Designing a minibinder against a Lachnospiraceae adenosylcobinamide kinase

The chemical problem at this site is to pair with the exposed backbone of a strand edge while accommodating both greasy and charged side chains around it. The target is adenosylcobinamide kinase/adenosylcobinamide-phosphate guanylyltransferase from Lachnospiraceae, and the binder has 71 residues. All structures and binding effects here are model predictions, and experiments could show otherwise.

Target sequence: MWLITGGAFQGKLNFALEKTGFSKEDIVDGEKCDIESIYQGKIINNFHTLIKRLIKDGKDPKEVTETVIKNNPDAIIIINEVGNGIVPIDALERQAREATGRCGTILAQNSKKVYRVLCGIGTCIKG

Starting binder: GSLEIDLDEVTENNLEEILEIVRKKIIKFFEEMEEDEYGEEEYSEYEIEEALEYFRRMMLRHIRRRRRLHQ

Folding the sequences together gives this model.
Amino acid sequence: MWLITGGAFQGKLNFALEKTGFSKEDIVDGEKCDIESIYQGKIINNFHTLIKRLIKDGKDPKEVTETVIKNNPDAIIIINEVGNGIVPIDALERQAREATGRCGTILAQNSKKVYRVLCGIGTCIKG
Amino acid sequence: GSLEIDLDEVTENNLEEILEIVRKKIIKFFEEMEEDEYGEEEYSEYEIEEALEYFRRMMLRHIRRRRRLHQ
């Protein structure tokens, strides 16, 4: 498993596609996908948005993240960095932010490689 | 295209060459971003220099870490 992290709009998906040679058809969009697709996808984009969807649906993001690791161990996970210093007022947004942090830690611990992307430039920070 | 920095290949001798490549990539990234948003063509020189400084510090830290392990 690889984890690709960085701020919004830093070119994480482009980095993943160029690094792997995968195509647009290999991308599962965590924002809009059928949830079951995450267990078979090659690239899972917007994992932070998927976490928010899981919370809204009353599902446990930690359990789902652990299931992705188990059932899709070669997946490439793309997630936004948490923490711009501003704590959301909305309770759902706070829950999603906290869960994203926890799931990101679990993903990093179970990834062979972790990349951080800034301005379209990737750096391997684990592996 | 995306760029990857392999920190194990960064040395004192190639640092400034790598940083020049990084600078060009940062500038191109911001240019492409402005074109997509169809707004101000101008990006802040501050934003470019801030990103470049991040990479400079990261590469220097890695070089120093290797020298400590060698000693």
């Amino acid at each position: 498993m690889w984890l690709i992290t960085g701020g919004a709009f830093q070119g994480k998906l482009n980095f993943a596609l160029e690094k792997t040679g995968f195509s647009k058809e290999d991308i599962v969009d965590g924002e809009k996908c059928d949830i079951e697709s995450i267990y078979q996808g090659k690239i899972i984009n917007n994992f932070h948005t998927l976490i928010k969807r899981l919370i809204k649906d009353g599902k446990d993001p930690k359990e789902v993240t652990e299931t992705v690791i188990k059932n899709n161990p070669d997946a490439i996970i793309i997630i936004n960095e948490v923490g711009n210093g501003i704590v959301p007022i909305d309770a759902l947004e706070r829950q999603a932010r906290e869960a994203t942090g926890r799931c990101g830690t679990i993903l990093a611990q179970n990834s062979k490689k972790v990349y951080r992307v800034l301005c379209g430039i990737g750096t391997c920070i684990k592996g | 295209g995306s760029l990857e920095i392999d920190l194990d290949e960064v040395t004192e001798n190639n640092l400034e060459e790598i940083l020049e490549i990084v600078r060009k990539k940062i500038i191109k990234f911001f240019e492409e971003m402005e074109e997509d948003e169809y707004g101000e063509e101008e990006y802040s020189e501050y934003e470019i220099e801030e990103a470049l400084e991040y990479f400079r510090r990261m590469m220097l830290r890695h070089i120093r870490r290797r020298r400590r392990l060698h000693q």

At the start, binder Leu3 and Ile5 lie in a strand that forms backbone hydrogen bonds with target Gly120 and Gly122. Binder Glu4 rests against target Phe15 and forms a salt bridge with Lys19. Two binder helices cover target Leu118, Cys119, Ile121 and Thr123.

Under L3E, F29Q and M58H, the interface is predicted to become much weaker. The binder's Leu3 had touched target Ile121, its Phe29 the Cys119 loop and its Met58 Thr123. The variant has no reliable placement, plausibly because three nonpolar contacts turn polar at once.

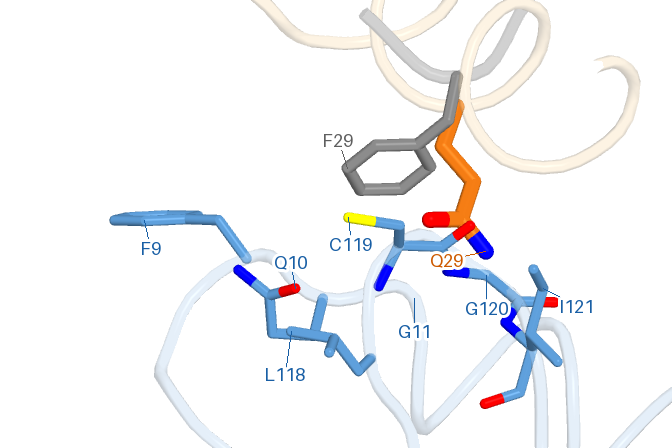
F29Q near target Gln10, Cys119 and Gly120, with the variant laid onto the earlier pose, the old side chain gray, the new one orange and target residues blue. Only one of the repeated predictions is pictured each time, with dashes for its possible hydrogen bonds; the text follows the consensus of the predictions, so the two can differ.

E4W, I5W and K25W likely make a far poorer binder than the starting design. The model cannot settle on a complex. Tryptophan cannot replace the salt bridge to target Lys19, and the other two rings may crowd target Ile121, which binder Ile5 and Lys25 had touched.

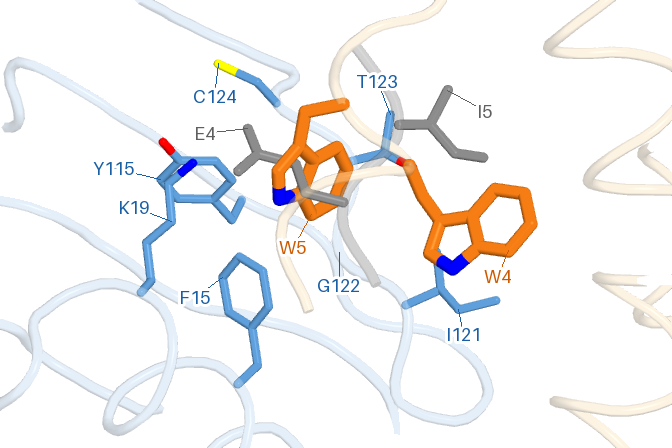
I5W and E4W with target Phe15, Lys19, Ile121 and Gly122.

L3F, E4R and F29W together shift predicted binding very unfavorably. No dependable arrangement emerges. Arginine puts a positive charge where binder Glu4 paired with target Lys19, and the larger rings may fit poorly beside target Ile121 and Cys119.

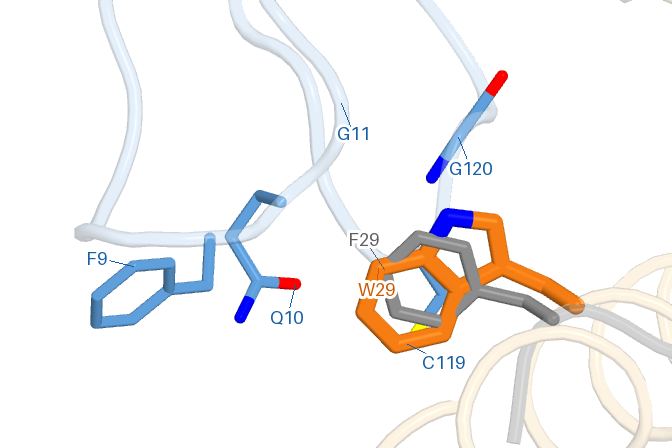
F29W with target Gln10, Cys119 and Gly120.

With S2T, I5L and F29H, the modelled interface becomes stronger. Binder Thr2 loses serine's hydrogen bond to the backbone of target Phe15, but adds one to Glu18 and packing against Asn14 and Glu18. Binder Leu5 keeps the strand pairing while giving up contact with target Ile121. Binder His29 still lies against target Gln10 and Cys119, leaves Gly120, and hydrogen-bonds to the Phe9 backbone, which a phenylalanine ring cannot do. The new polar contacts may explain the gain, though no substitution is tested alone. All three carry forward into the best design so far.

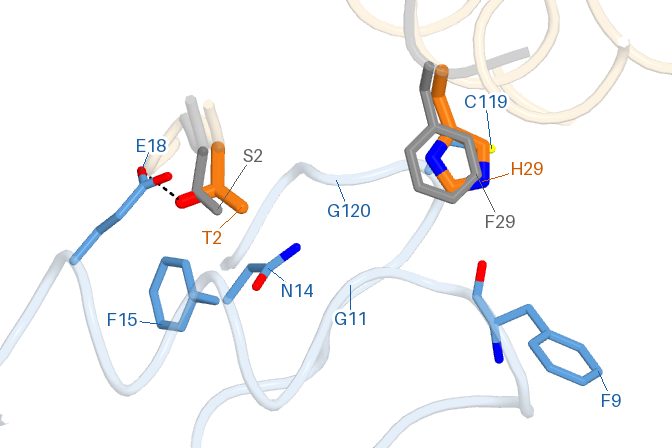
S2T and F29H with target Phe9, Asn14, Phe15 and Glu18.

G1K, L3E and M33I likely give a much poorer binder than the best design so far. Its position on the target is uncertain. Binder Gly1 and Met33 had only grazed target Glu18 and Phe9, so suspicion falls on the charge placed beside nonpolar target Ile121, a second appearance of L3E.

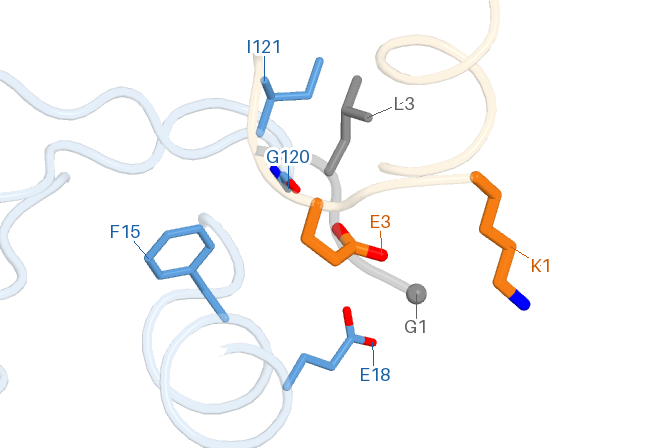
L3E and G1K with target Glu18, Gly120 and Ile121.

Placed in the best design so far, T2H, I26V and H29T shift computed binding sharply for the worse. The model finds no convincing complex. Histidine may not reproduce the fit of binder Thr2 against target Glu18, and the shorter valine and threonine may fall short of target Cys119 and Phe9.

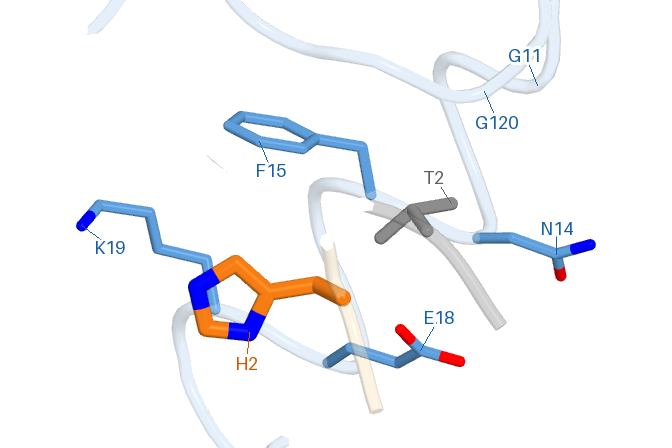
T2H with target Asn14, Phe15 and Glu18.

Under L3Y, F30Q and Y54I, the interface is expected to weaken greatly. Binder Tyr3 retains leucine's contacts, but Gln30 lets go of target Cys119, and Ile54 keeps target Leu118 while losing Arg116. Elsewhere the binder's His29 loses its hydrogen bond and its Lys25 leaves target Gly120 and Ile121. Fresh packing by binder Thr2, Ile26 and His29 apparently does not compensate.

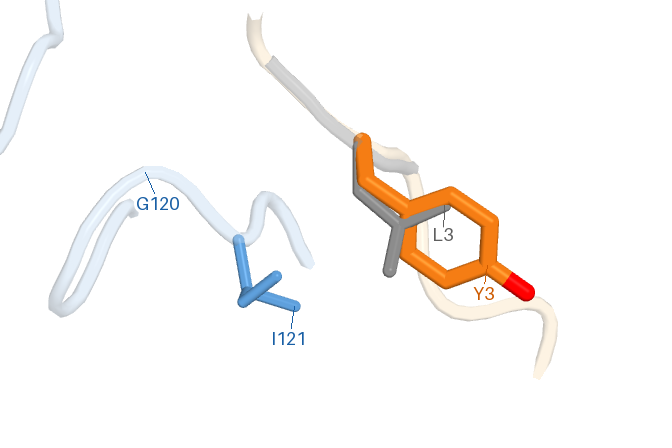
L3Y with target Gly120 and Ile121.

G1R, E4M and I26L make what is likely a far poorer binder. No trustworthy placement results. Methionine could still cover target Phe15 but cannot pair with Lys19, and leucine changes the shape that binder Ile26 presented to target Cys119.

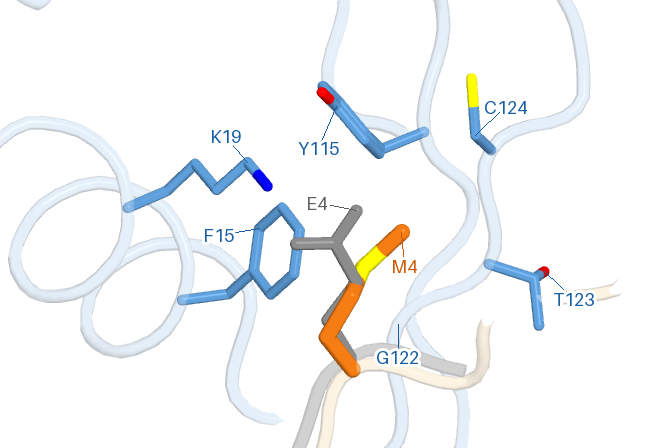
E4M with target Phe15 and Lys19.

E4A, L5F and F55Y move predicted binding strongly in the unfavorable direction. The complex is poorly defined. Alanine removes the charge facing target Lys19, phenylalanine adds bulk to the paired strand, and tyrosine brings a hydroxyl to where binder Phe55 met nonpolar target Leu118 and Ile121. Any of these could contribute.

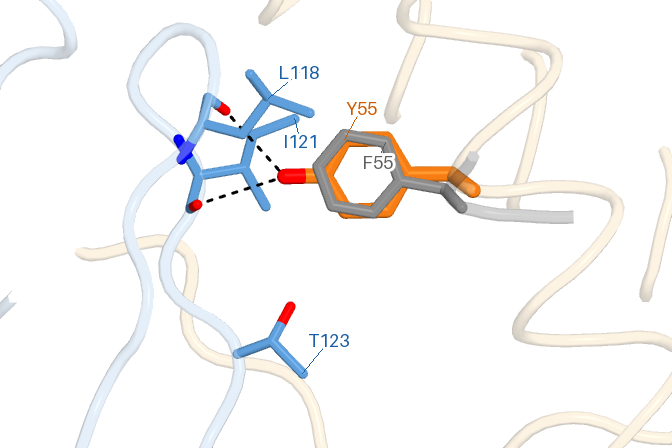
F55Y with target Leu118, Ile121 and Thr123.

With K25Y, H29F and F30Y, the modelled interface is neither stronger nor weaker. Binder Tyr25 keeps target Ile121 but not Gly120, and binder Tyr30 stays on target Cys119. Binder Phe29 gives up the hydrogen bond to target Phe9 and, along with Thr2, picks up target Gly120. Packing may offset the lost bond. These substitutions are not kept.

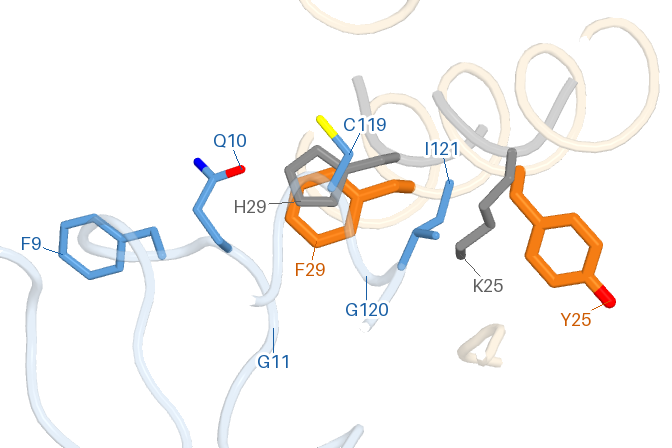
H29F and K25Y with target Phe9, Cys119, Gly120 and Ile121.

E4R, K25Y and Y54N likely yield a much poorer binder than the best design so far. The model cannot place it with confidence. K25Y was tolerated in the preceding variant, which points toward the charge reversal beside target Lys19 or the loss of the ring that lay against target Arg116 and Leu118.

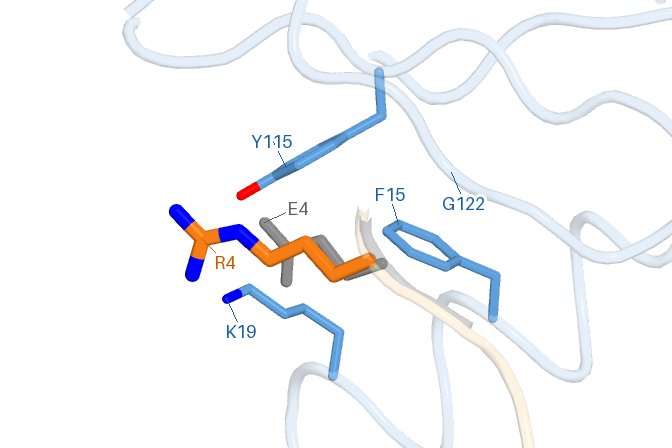
E4R with target Phe15 and Lys19.

L3M, K25Q and G39I shift predicted binding favorably. Binder Met3 preserves the strand hydrogen bonds and the contact with target Ile121, while binder Gln25 keeps Ile121 and releases Gly120. Binder position 39 has no lasting contact before or after. The binder's Thr2 gains target Gly120, and its Tyr54 loses the hydrogen bond to target Arg116. Flexible methionine may fit better, but the contacts do not clearly explain the gain. All three join the best design so far.

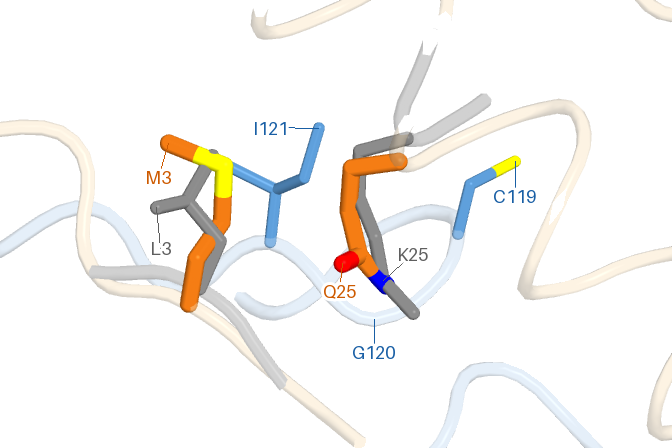
L3M and K25Q with target Cys119, Gly120 and Ile121.

Under E31R, E49Q and Y54E, predicted interface strength stays about the same. Binder positions 31 and 49 remain off the target. Binder Glu54 keeps tyrosine's contact with target Leu118 and adds a salt bridge to Arg116, perhaps repaying little more than the cost of stripping water from the charges. The variant is not carried forward.

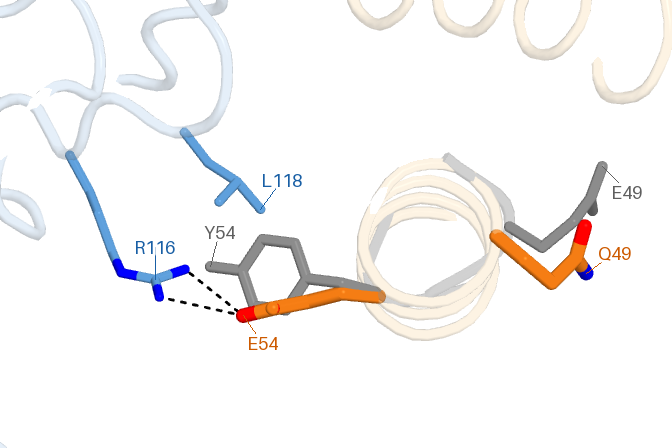
Y54E and E49Q, with target Arg116 and Leu118.

F30W, M33L and F55N likely produce a far poorer binder. Binder Trp30 still meets target Cys119, and binder Leu33, like methionine, only brushes target Phe9. Binder Asn55, however, scarcely reaches target Leu118 and Ile121, which phenylalanine had covered. That lost nonpolar packing is the likeliest cause, and binder Tyr54 regaining its hydrogen bond to target Arg116 does not make up the deficit.

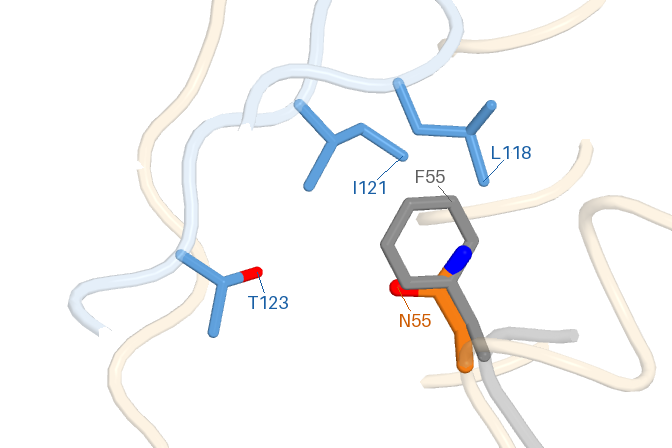
F55N with target Leu118 and Ile121.

M3L, H29Y and F30Y, placed in the best design so far, shift computed binding unfavorably. Binder Leu3 keeps the strand pairing and target Ile121, binder Tyr29 still hydrogen-bonds to target Phe9, and both tyrosines touch target Cys119. The unchanged contacts leave the decline unexplained, although it is consistent with methionine suiting binder position 3 better.

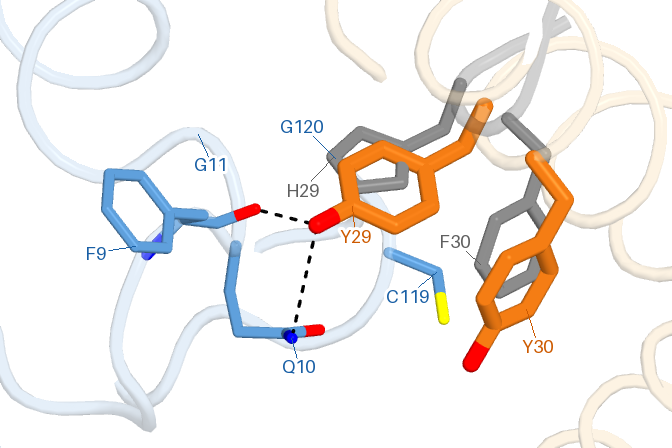
H29Y and F30Y with target Phe9, Gln10 and Cys119.

With G1Y, E4Y and V22W, the interface is predicted to become far weaker. The binder has no well-defined position. The acid facing target Lys19 is gone again, and tryptophan may be too large for the space binder Val22 filled beside target Ile121.

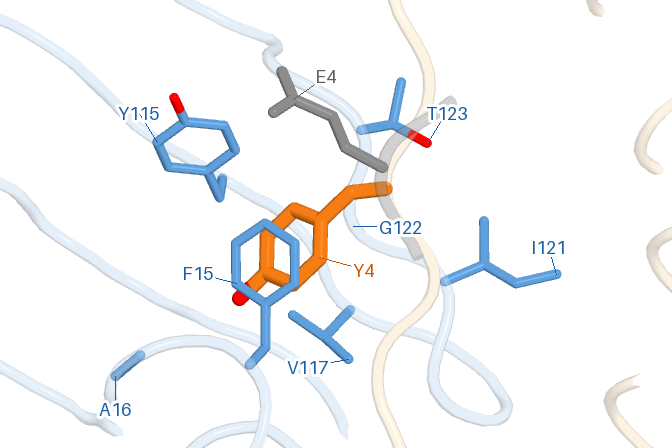
E4Y near target Phe15, Tyr115 and Gly122, with the variant laid onto the earlier pose.

L7F, Q25L and I26R likely make a much poorer binder than the best design so far. No credible complex is obtained. Binder Leu7 had touched target Thr123 and binder Gln25 target Ile121, but the harshest change is probably the long, charged arginine where binder Ile26 sat against target Cys119.

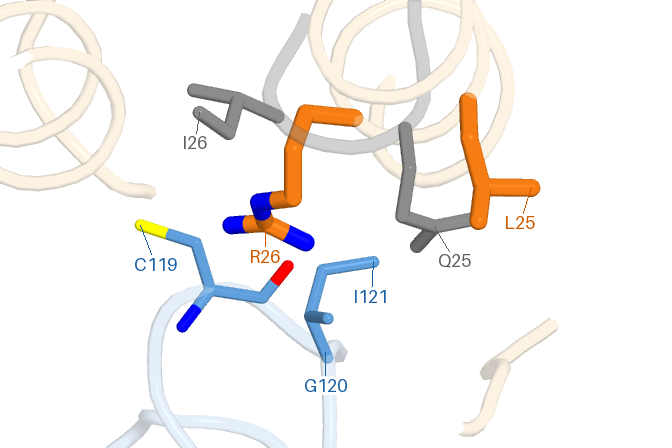
I26R and Q25L with target Cys119, Gly120 and Ile121.

The best design overall carries S2T, L3M, I5L, K25Q, F29H and G39I. It is predicted to bind far better than the start, and its modelled interface is confident.

Final binder: GTMELDLDEVTENNLEEILEIVRKQIIKHFEEMEEDEYIEEEYSEYEIEEALEYFRRMMLRHIRRRRRLHQ

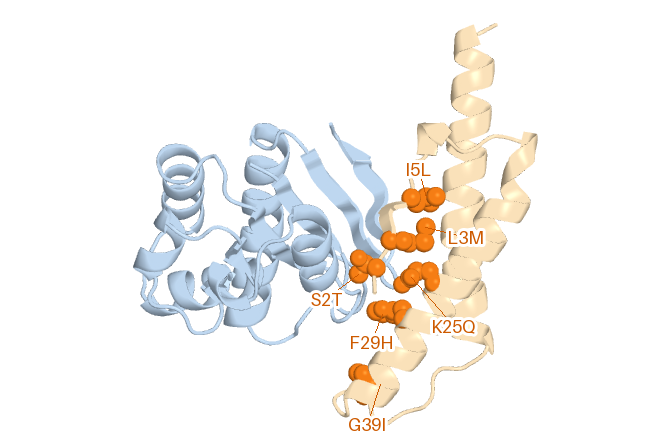
The final complex, with the target pale blue, the binder pale orange and side chains that differ from the start as orange spheres.

The predictions favor a binder whose positions 3 and 5 pair through their backbone with target Gly120 and Gly122, carrying nonpolar, nonaromatic side chains such as methionine and leucine. They favor threonine at binder position 2, hydrogen-bonding to target Glu18, and glutamate at position 4, facing target Lys19. Every variant lacking that glutamate loses a reliable placement, though each has other substitutions too.

Around target Leu118, Cys119, Ile121 and Thr123, the favored designs keep the binder's nonpolar Leu7, Val22, Ile26, Phe30, Phe55 and Met58. Binder position 29 takes a ring, either histidine bonding to the target Phe9 backbone or phenylalanine packing on the nearby loops. Binder positions 25 and 54 appear more permissive, accepting lysine, glutamine or tyrosine at the first and tyrosine or glutamate at the second. The predictions argue against charge at binder positions 3 and 26, polar amides at 30 and 55, and several bulky additions around target Ile121, bearing in mind that all of these are judged in combination.